Side-chain replacements in a minibinder against a bacterial cupin domain protein

The target was a bacterial protein containing a cupin domain, a fold built around a small β-barrel. The site comprised its N-terminal segment, a nearby strand and a patch toward the C-terminus. All structures and effects on binding described here were computed, and none was measured.

Target sequence: MISRYSPEAEFHTSEQCHILELHNSPLDEGCSIARARVEPGVTTQLHALHGTAERYVILTGEGQVSLGGRETLTVGELDVVTIAAGESQCITNIGEQDLVFLCVCTPRFRQENYVNLEP

Starting binder, 93 residues: RSLTYVAEYNDADEDIEVTTEDEDDEVEFELTNTRDDDEYRTFLLKVTADVDDPQANAYADDGGSARVGVDGNVATLQAMLAHGQSARLEVRR

Co-folded model of the target and the binder:
């Protein structure tokens, strides 16, 4: 199975990032991959994924990630942030260029598992 | 009353078919990948509705997936589909 790169399908979400699904199918329940792109100075919506662990694989830029309400941690190129299922998460682009990372979800991302944690 | 809306999608490659069904306070879109290969591709459908806070739901056929977002009065479907698979976007007042 090949999932083709379709950059024209990227869109800006209320999560405060640009999202592009790279791979997500019920035929592969174990994993999905999306690309997130965050503009300089922007913090993504605080959220959690019910039942799904997630990894941010940083491709470009510099971020500050907040997990479970703990102190933020700085991440850069090829750093990997591991986020447990149900753990709250947000990331801030602290650089001068777009922060780009892959979101690898295990099991695959399902919209019904997204929990917005903003008031 | 029927919703007033504008739907936007890229039909330049002739690999997408979109049909609509209008109802009172709701419109449903069905987006189908018509590309003649076995590859998965990601498609975008944007619907700007003449309401302040539309509700949106998305579904995908077996084998496909769908992600939906609402930003202001714009509902967006992002669907990953192989040939002949469809996703649906429901937008309501």
């Amino acid at each position: 199975m090949i999932s083709r790169y379709s950059p024209e399908a990227e869109f800006h979400t209320s999560e405060q990032c640009h999202i592009l699904e790279l791979h997500n199918s019920p035929l592969d329940e174990g994993c999905s991959i999306a690309r997130a792109r965050v503009e300089p100075g922007v913090t993504t919506q605080l959220h959690a994924l019910h039942g799904t662990a997630e990894r941010y694989v940083i491709l470009t830029g510099e971020g500050q990630v907040s997990l479970g309400g703990r102190e933020t941690l700085t991440v850069g190129e090829l750093d990997v942030v591991t986020i447990a299922a149900g753990e709250s998460q947000c990331i801030t682009n602290i650089g001068e260029q777009d922060l780009v990372f892959l979101c690898v979800c295990t099991p695959r991302f399902r919209q019904e598992n997204y929990v917005n944690l903003e008031p | 009353r029927s919703l007033t809306y504008v739907a936007e999608y890229n039909d330049a490659d002739e690999d997408i078919e979109v049909t609509t069904e209008d109802e009172d306070d709701e419109v449903e879109f069905e987006l189908t990948n018509t590309r003649d290969d076995d590859e998965y591709r990601t498609f975008l459908l944007k619907v700007t509705a003449d309401v302040d806070d539309p509700q949106a739901n998305a579904y995908a056929d077996d084998g496909g997936s769908a992600r939906v977002g609402v930003d202001g009065n714009v509902a967006t479907l992002q669907a990953m589909l192989a040939h002949g698979q469809s996703a649906r976007l429901e937008v309501r007042r």

The starting binder met the target mainly through a loop and three strands. Each variant was built from, and compared with, the working design, meaning the best one found up to that point.

The first variant changed binder tyrosine 40 to arginine and arginine 41 to glutamine. Tyr40 lay against target Met1, Ser3 and Ser25, with backbone hydrogen bonds to Ile2 and Arg4, while Arg41 touched target Arg4 despite their like charges. The variant was expected to be a much weaker binder. No reliable complex emerged, and the two effects could not be separated.

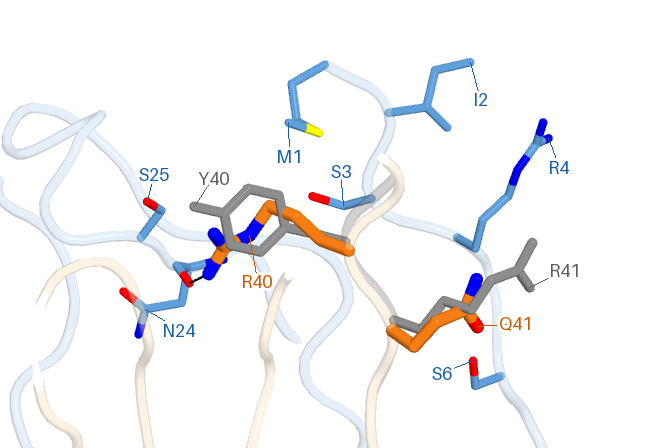
Tyrosine 40 to arginine and arginine 41 to glutamine near target Met1 to Arg4 and Ser25, with old side chains gray, new ones orange and target residues blue. These views use one predicted model apiece and draw its polar contacts as dashes; the text counts only contacts that most of the models share.

Binder Leu44 rested on target Ala9 and Phe11. Changing leucine 44 to phenylalanine gave a design expected to bind far more weakly. Its position on the target was uncertain, perhaps because a rigid ring fitted this spot poorly.

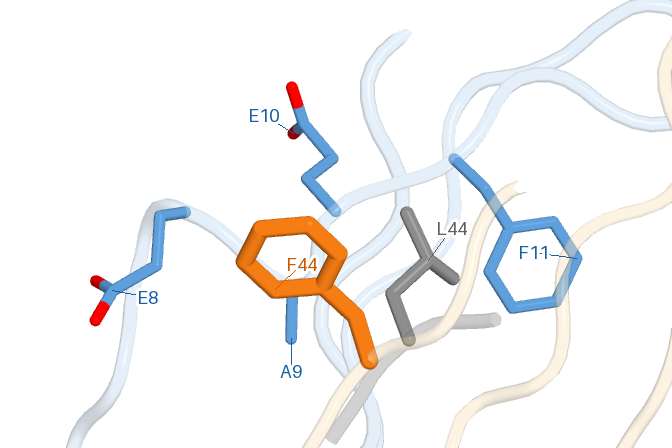
Leucine 44 to phenylalanine, with target Glu8 to Phe11.

Next, asparagine 10 to aspartate was paired with glutamate 39 to tyrosine. Binder Asn10 grazed target Glu8, and Glu39 formed a salt bridge with target Arg4. Weaker binding was predicted. Tyr39 contacted target Ile2 and Arg4, hydrogen bonding to the latter, while Asp10 made no lasting contact. Repulsion between Asp10 and target Glu8 may have contributed, but neither replacement was tested alone.

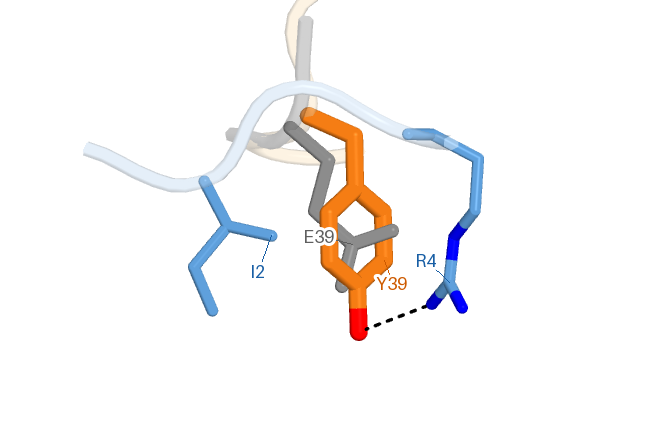
Glutamate 39 to tyrosine, with target Ile2 and Arg4.

Leucine 44 to arginine replaced the hydrophobic side chain lying on target Ala9 and Phe11. This variant was expected to be a stronger binder and became the working design. Arg44 kept the Ala9 contact and hydrogen bonded to the backbone of target Glu8 and Glu10. A long, flexible, positive side chain probably suited this acidic stretch.

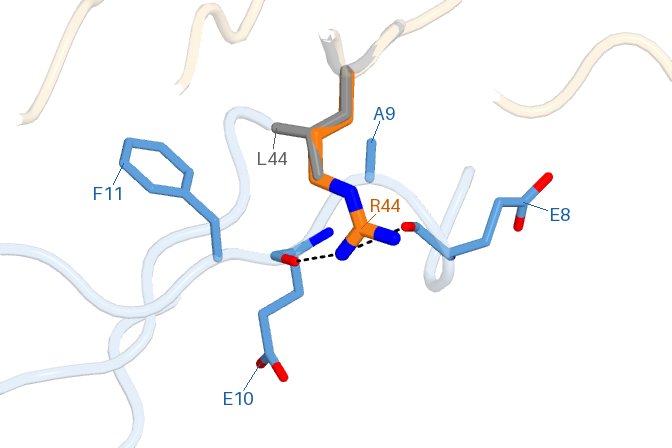
Leucine 44 to arginine, with target Glu8 to Phe11.

Arginine 41 to glutamine was then combined with glutamine 78 to methionine. Binder Arg41 adjoined target Arg4, while Gln78 hydrogen bonded to the backbone of target Ala9, Ile19 and Glu21 and lay against Phe11. A much weaker binder was expected, and no dependable binding mode was found. Methionine cannot reproduce the hydrogen bonding of an amide, a plausible cause, although the change at 41 may also have mattered.

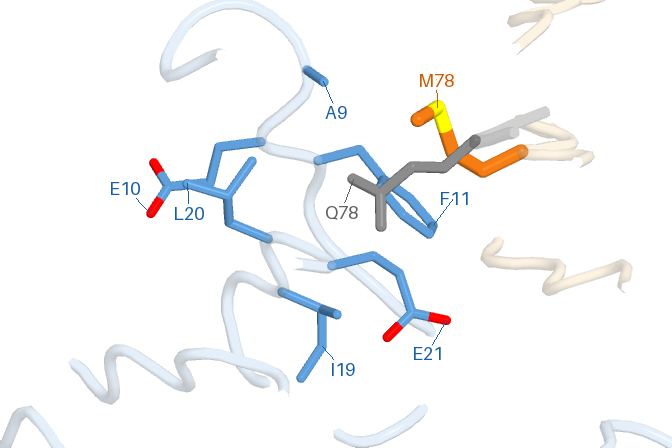
Glutamine 78 to methionine, with target Ala9 to Phe11 and Ile19 to Glu21.

Arginine 44 to glutamine altered the residue bonded to the backbone of target Glu8 and Glu10. Predicted binding fell sharply. Gln44 still touched target Ala9 and hydrogen bonded to the backbone of Ala9 and Glu10. Such bonds alone therefore seemed insufficient, suggesting that arginine's charge or reach was important.

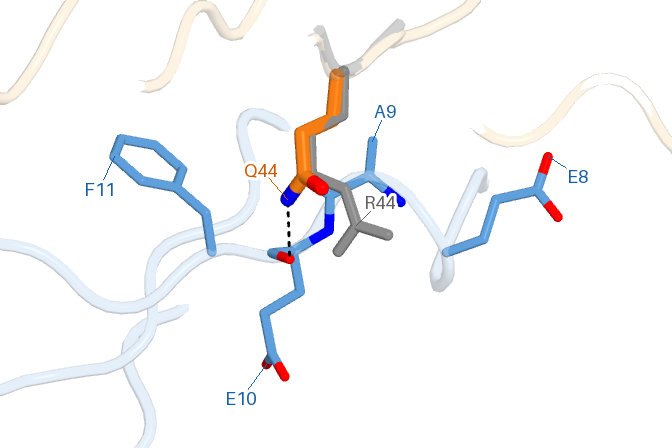
Arginine 44 to glutamine, with target Glu8 to Phe11.

Glutamine 78 to tyrosine, on its own, replaced the amide that bridged the backbone of target Ala9, Ile19 and Glu21. The result was expected to be a far weaker binder and could not be placed with confidence. The ring was probably too bulky, and unable to donate and accept hydrogen bonds in the same geometry.

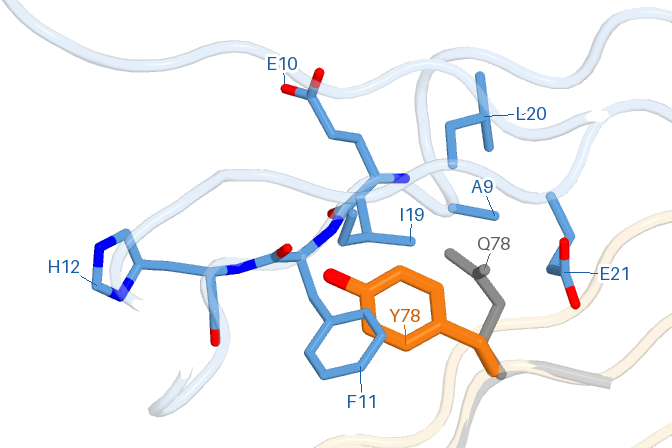
Glutamine 78 to tyrosine, overlaid on the working design's pose, with target Ala9 to His12 and Ile19 to Glu21.

Binder Phe43 only brushed target Ala9. With phenylalanine 43 to tryptophan, the expectation was a weaker binder. Trp43 remained just as marginal, but neighboring Arg44 lost its hydrogen bond to the backbone of target Glu8. The larger ring may have disturbed the strand carrying both binder residues.

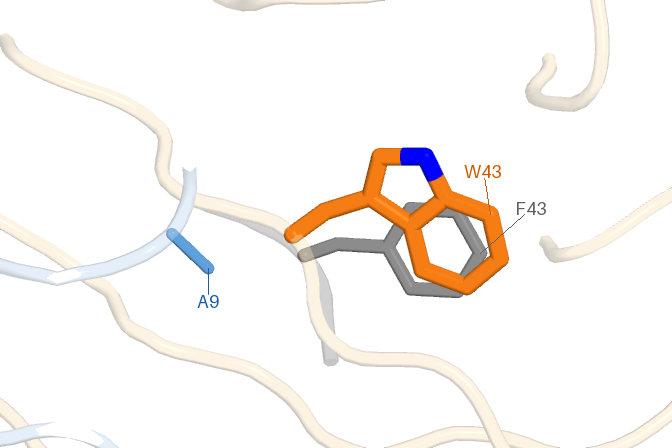
Phenylalanine 43 to tryptophan, with target Ala9.

Another variant combined arginine 41 to histidine with arginine 67 to lysine. Binder Arg41 touched target Arg4, while Arg67 formed salt bridges with target Glu15 and Glu21 and lay against Ile19 and Phe109. Binding was expected to be much weaker. His41 still touched target Arg4. Lys67 stayed near target Ile19 and Glu21 and hydrogen bonded to Gln111, but the salt bridges and Phe109 contact disappeared. Binder Tyr40 also left target Ser25, and binder Thr42 lost its bond to target Glu21. Arginine's broad, flat head group may have fitted position 67 better, though His41 could share the blame.

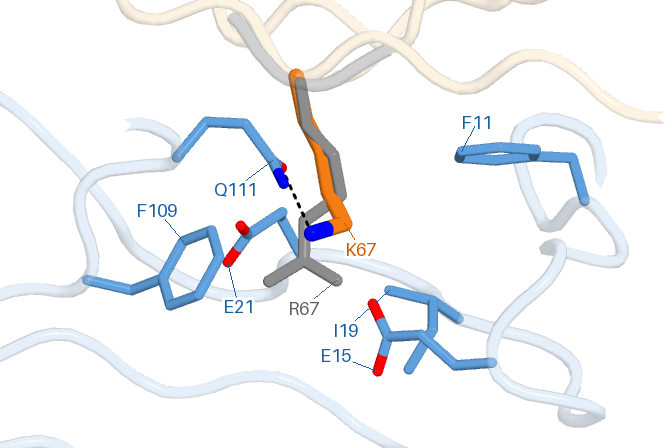
Arginine 67 to lysine, with target Phe11, Glu15, Ile19, Glu21, Phe109 and Gln111.

Valine 68 to isoleucine was tried with glutamine 78 to arginine. The backbone of binder Val68 hydrogen bonded to target Gln111, and Gln78 bonded to the backbone of target Ala9, Ile19 and Glu21. The pair was expected to make a far weaker binder, with no well-defined complex. Given the other results at 78, losing glutamine was the likelier cause.

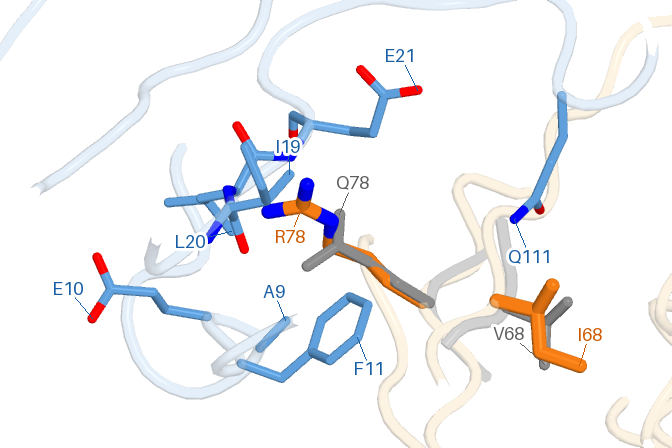
Glutamine 78 to arginine and valine 68 to isoleucine, overlaid on the working design's pose, with target Ala9, Phe11, Ile19, Glu21 and Gln111.

Asparagine 10 to lysine changed a binder loop residue that scarcely reached target Glu8. Much weaker binding was predicted, and the binder had no convincing placement. So faint an original contact did not explain this result.

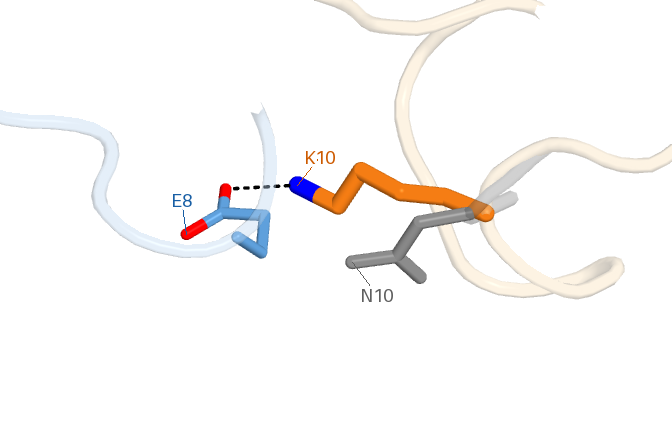
Asparagine 10 to lysine, with target Glu8.

Tyrosine 40 to leucine was then paired with valine 68 to tyrosine. Binder Tyr40 covered target Met1, Ser3 and Ser25 and hydrogen bonded to Ser25, while Val68 met target Gln111 through its backbone. A stronger binder was expected, and both replacements were carried forward. Leu40 retained contact with target Met1 and Ser3 and the backbone bonds to Ile2 and Arg4, although both it and binder Gly63 lost their links to target Ser25. Tyr68 kept its backbone bond and added packing against target Gln111. That packing may have helped, but the two contributions were not separated.

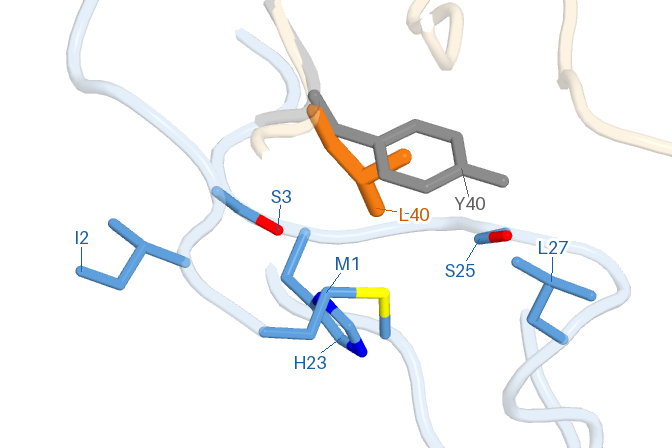
Tyrosine 40 to leucine, with target Met1 to Ser3, His23 and Ser25.

Threonine 42 to proline affected a binder strand residue that touched target Ala9 and hydrogen bonded to the backbone of Glu21. It was expected to weaken binding. Pro42 lay against target Ser6 and Ala9 without that bond, while binder Leu40 and Met80 gained contacts with target Ser25 and Glu21, respectively. Proline lacks both a hydroxyl and a backbone NH, and may have strained the strand.

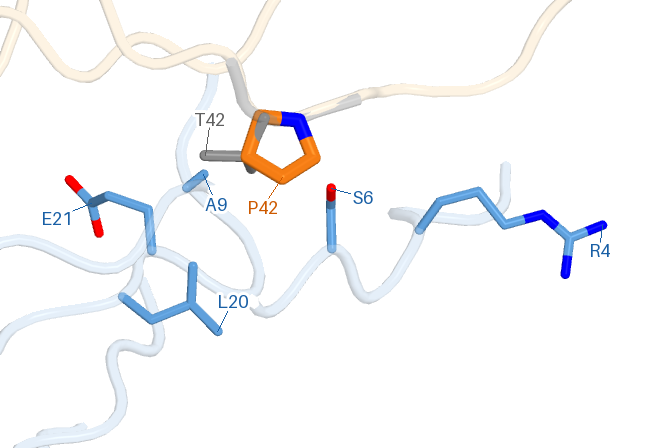
Threonine 42 to proline, with target Arg4, Ser6, Ala9, Leu20 and Glu21.

At the same position, between target Ala9 and Glu21, threonine 42 to tyrosine gave what was expected to be a much weaker binder. No credible complex was obtained. The space probably could not accommodate an aromatic ring.

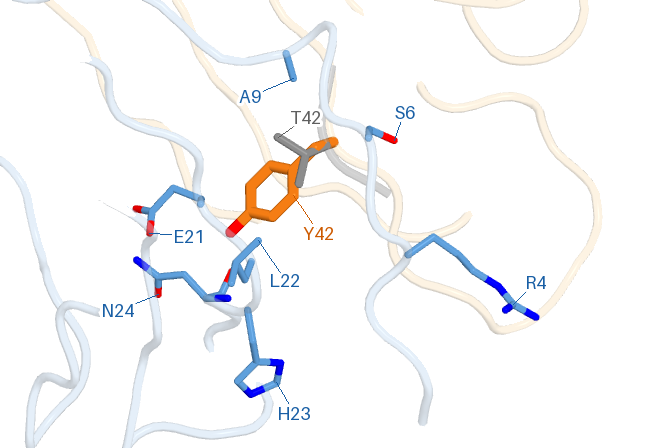
Threonine 42 to tyrosine, with target Arg4, Ser6, Ala9 and Glu21 to Asn24.

Phenylalanine 43 to methionine accompanied tyrosine 68 to threonine. Binder Phe43 skimmed target Ala9, and Tyr68 both packed against and hydrogen bonded to target Gln111. This variant was expected to be a weaker binder. Met43 stayed peripheral, and Thr68 only grazed target Phe11 and Gln111. Binder Ser65 switched its hydrogen bond from target Asn24 to Glu21, and binder Gly63 gained one to target Arg108. The looser hold on Gln111 was a plausible cause, although an effect of Met43 was not excluded.

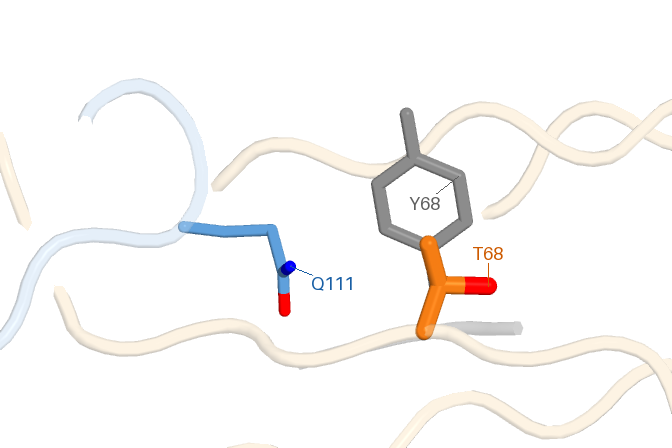
Tyrosine 68 to threonine, with target Gln111.

Glutamate 39 to valine was combined with alanine 66 to valine. Binder Glu39 formed a salt bridge with target Arg4, and Ala66 lightly touched target Gln111. Stronger binding was expected, and both replacements were kept. Val39 lay against target Ile2 and Arg4, while Val66 remained marginal. Binder Asp38 now touched target Met1 and formed a backbone hydrogen bond with Ile2. Meanwhile, binder Arg41 stopped packing against target Arg4, and binder Thr42 lost its bond to target Glu21. Longer pairing with the target's N-terminus may have outweighed these losses and that of the salt bridge, though Val66 might also have helped by favoring a strand conformation.

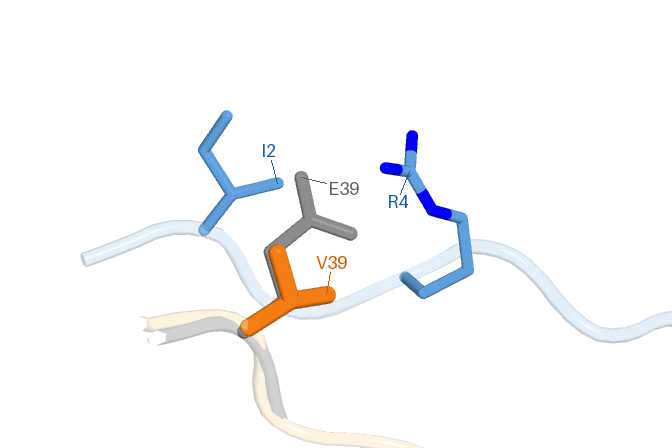
Glutamate 39 to valine, with target Ile2 and Arg4.

That variant was the best overall, differing from the start by Val39, Leu40, Arg44, Val66 and Tyr68. It was expected to be a much stronger binder than the starting design, and its interface was predicted with confidence.

Final binder: RSLTYVAEYNDADEDIEVTTEDEDDEVEFELTNTRDDDVLRTFRLKVTADVDDPQANAYADDGGSVRYGVDGNVATLQAMLAHGQSARLEVRR

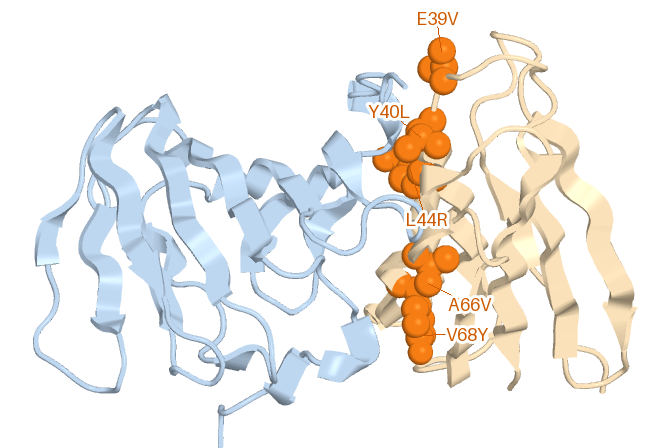
The final complex, with the target pale blue, the binder pale orange and the side chains that differ from the start as orange spheres.

Overall, the predictions favored a binder whose residues 38 to 40 paired backbone to backbone with the target's N-terminus, with aliphatic side chains at 39 and 40. They favored arginine at 44 beside target Glu8 and Glu10, and glutamine at 78 to bond with the backbone of target Ala9, Ile19 and Glu21. Arginine at 67, against target Glu21 and Phe109, and tyrosine at 68, against target Gln111, were also preferred, though only on evidence from paired replacements. Binder Ser65, Thr76 and Met80 completed the interface at target Asn24, Phe11 and Leu22 to Asn24, respectively, but were never varied.

The predictions argued against aromatic rings at binder positions 42, 44 and 78, proline at 42, tryptophan at 43, glutamine at 44 and lysine at 10. They also favored retaining binder Arg41 despite its closeness to target Arg4, since every variant lacking it was expected to bind much more weakly, although each carried a second replacement.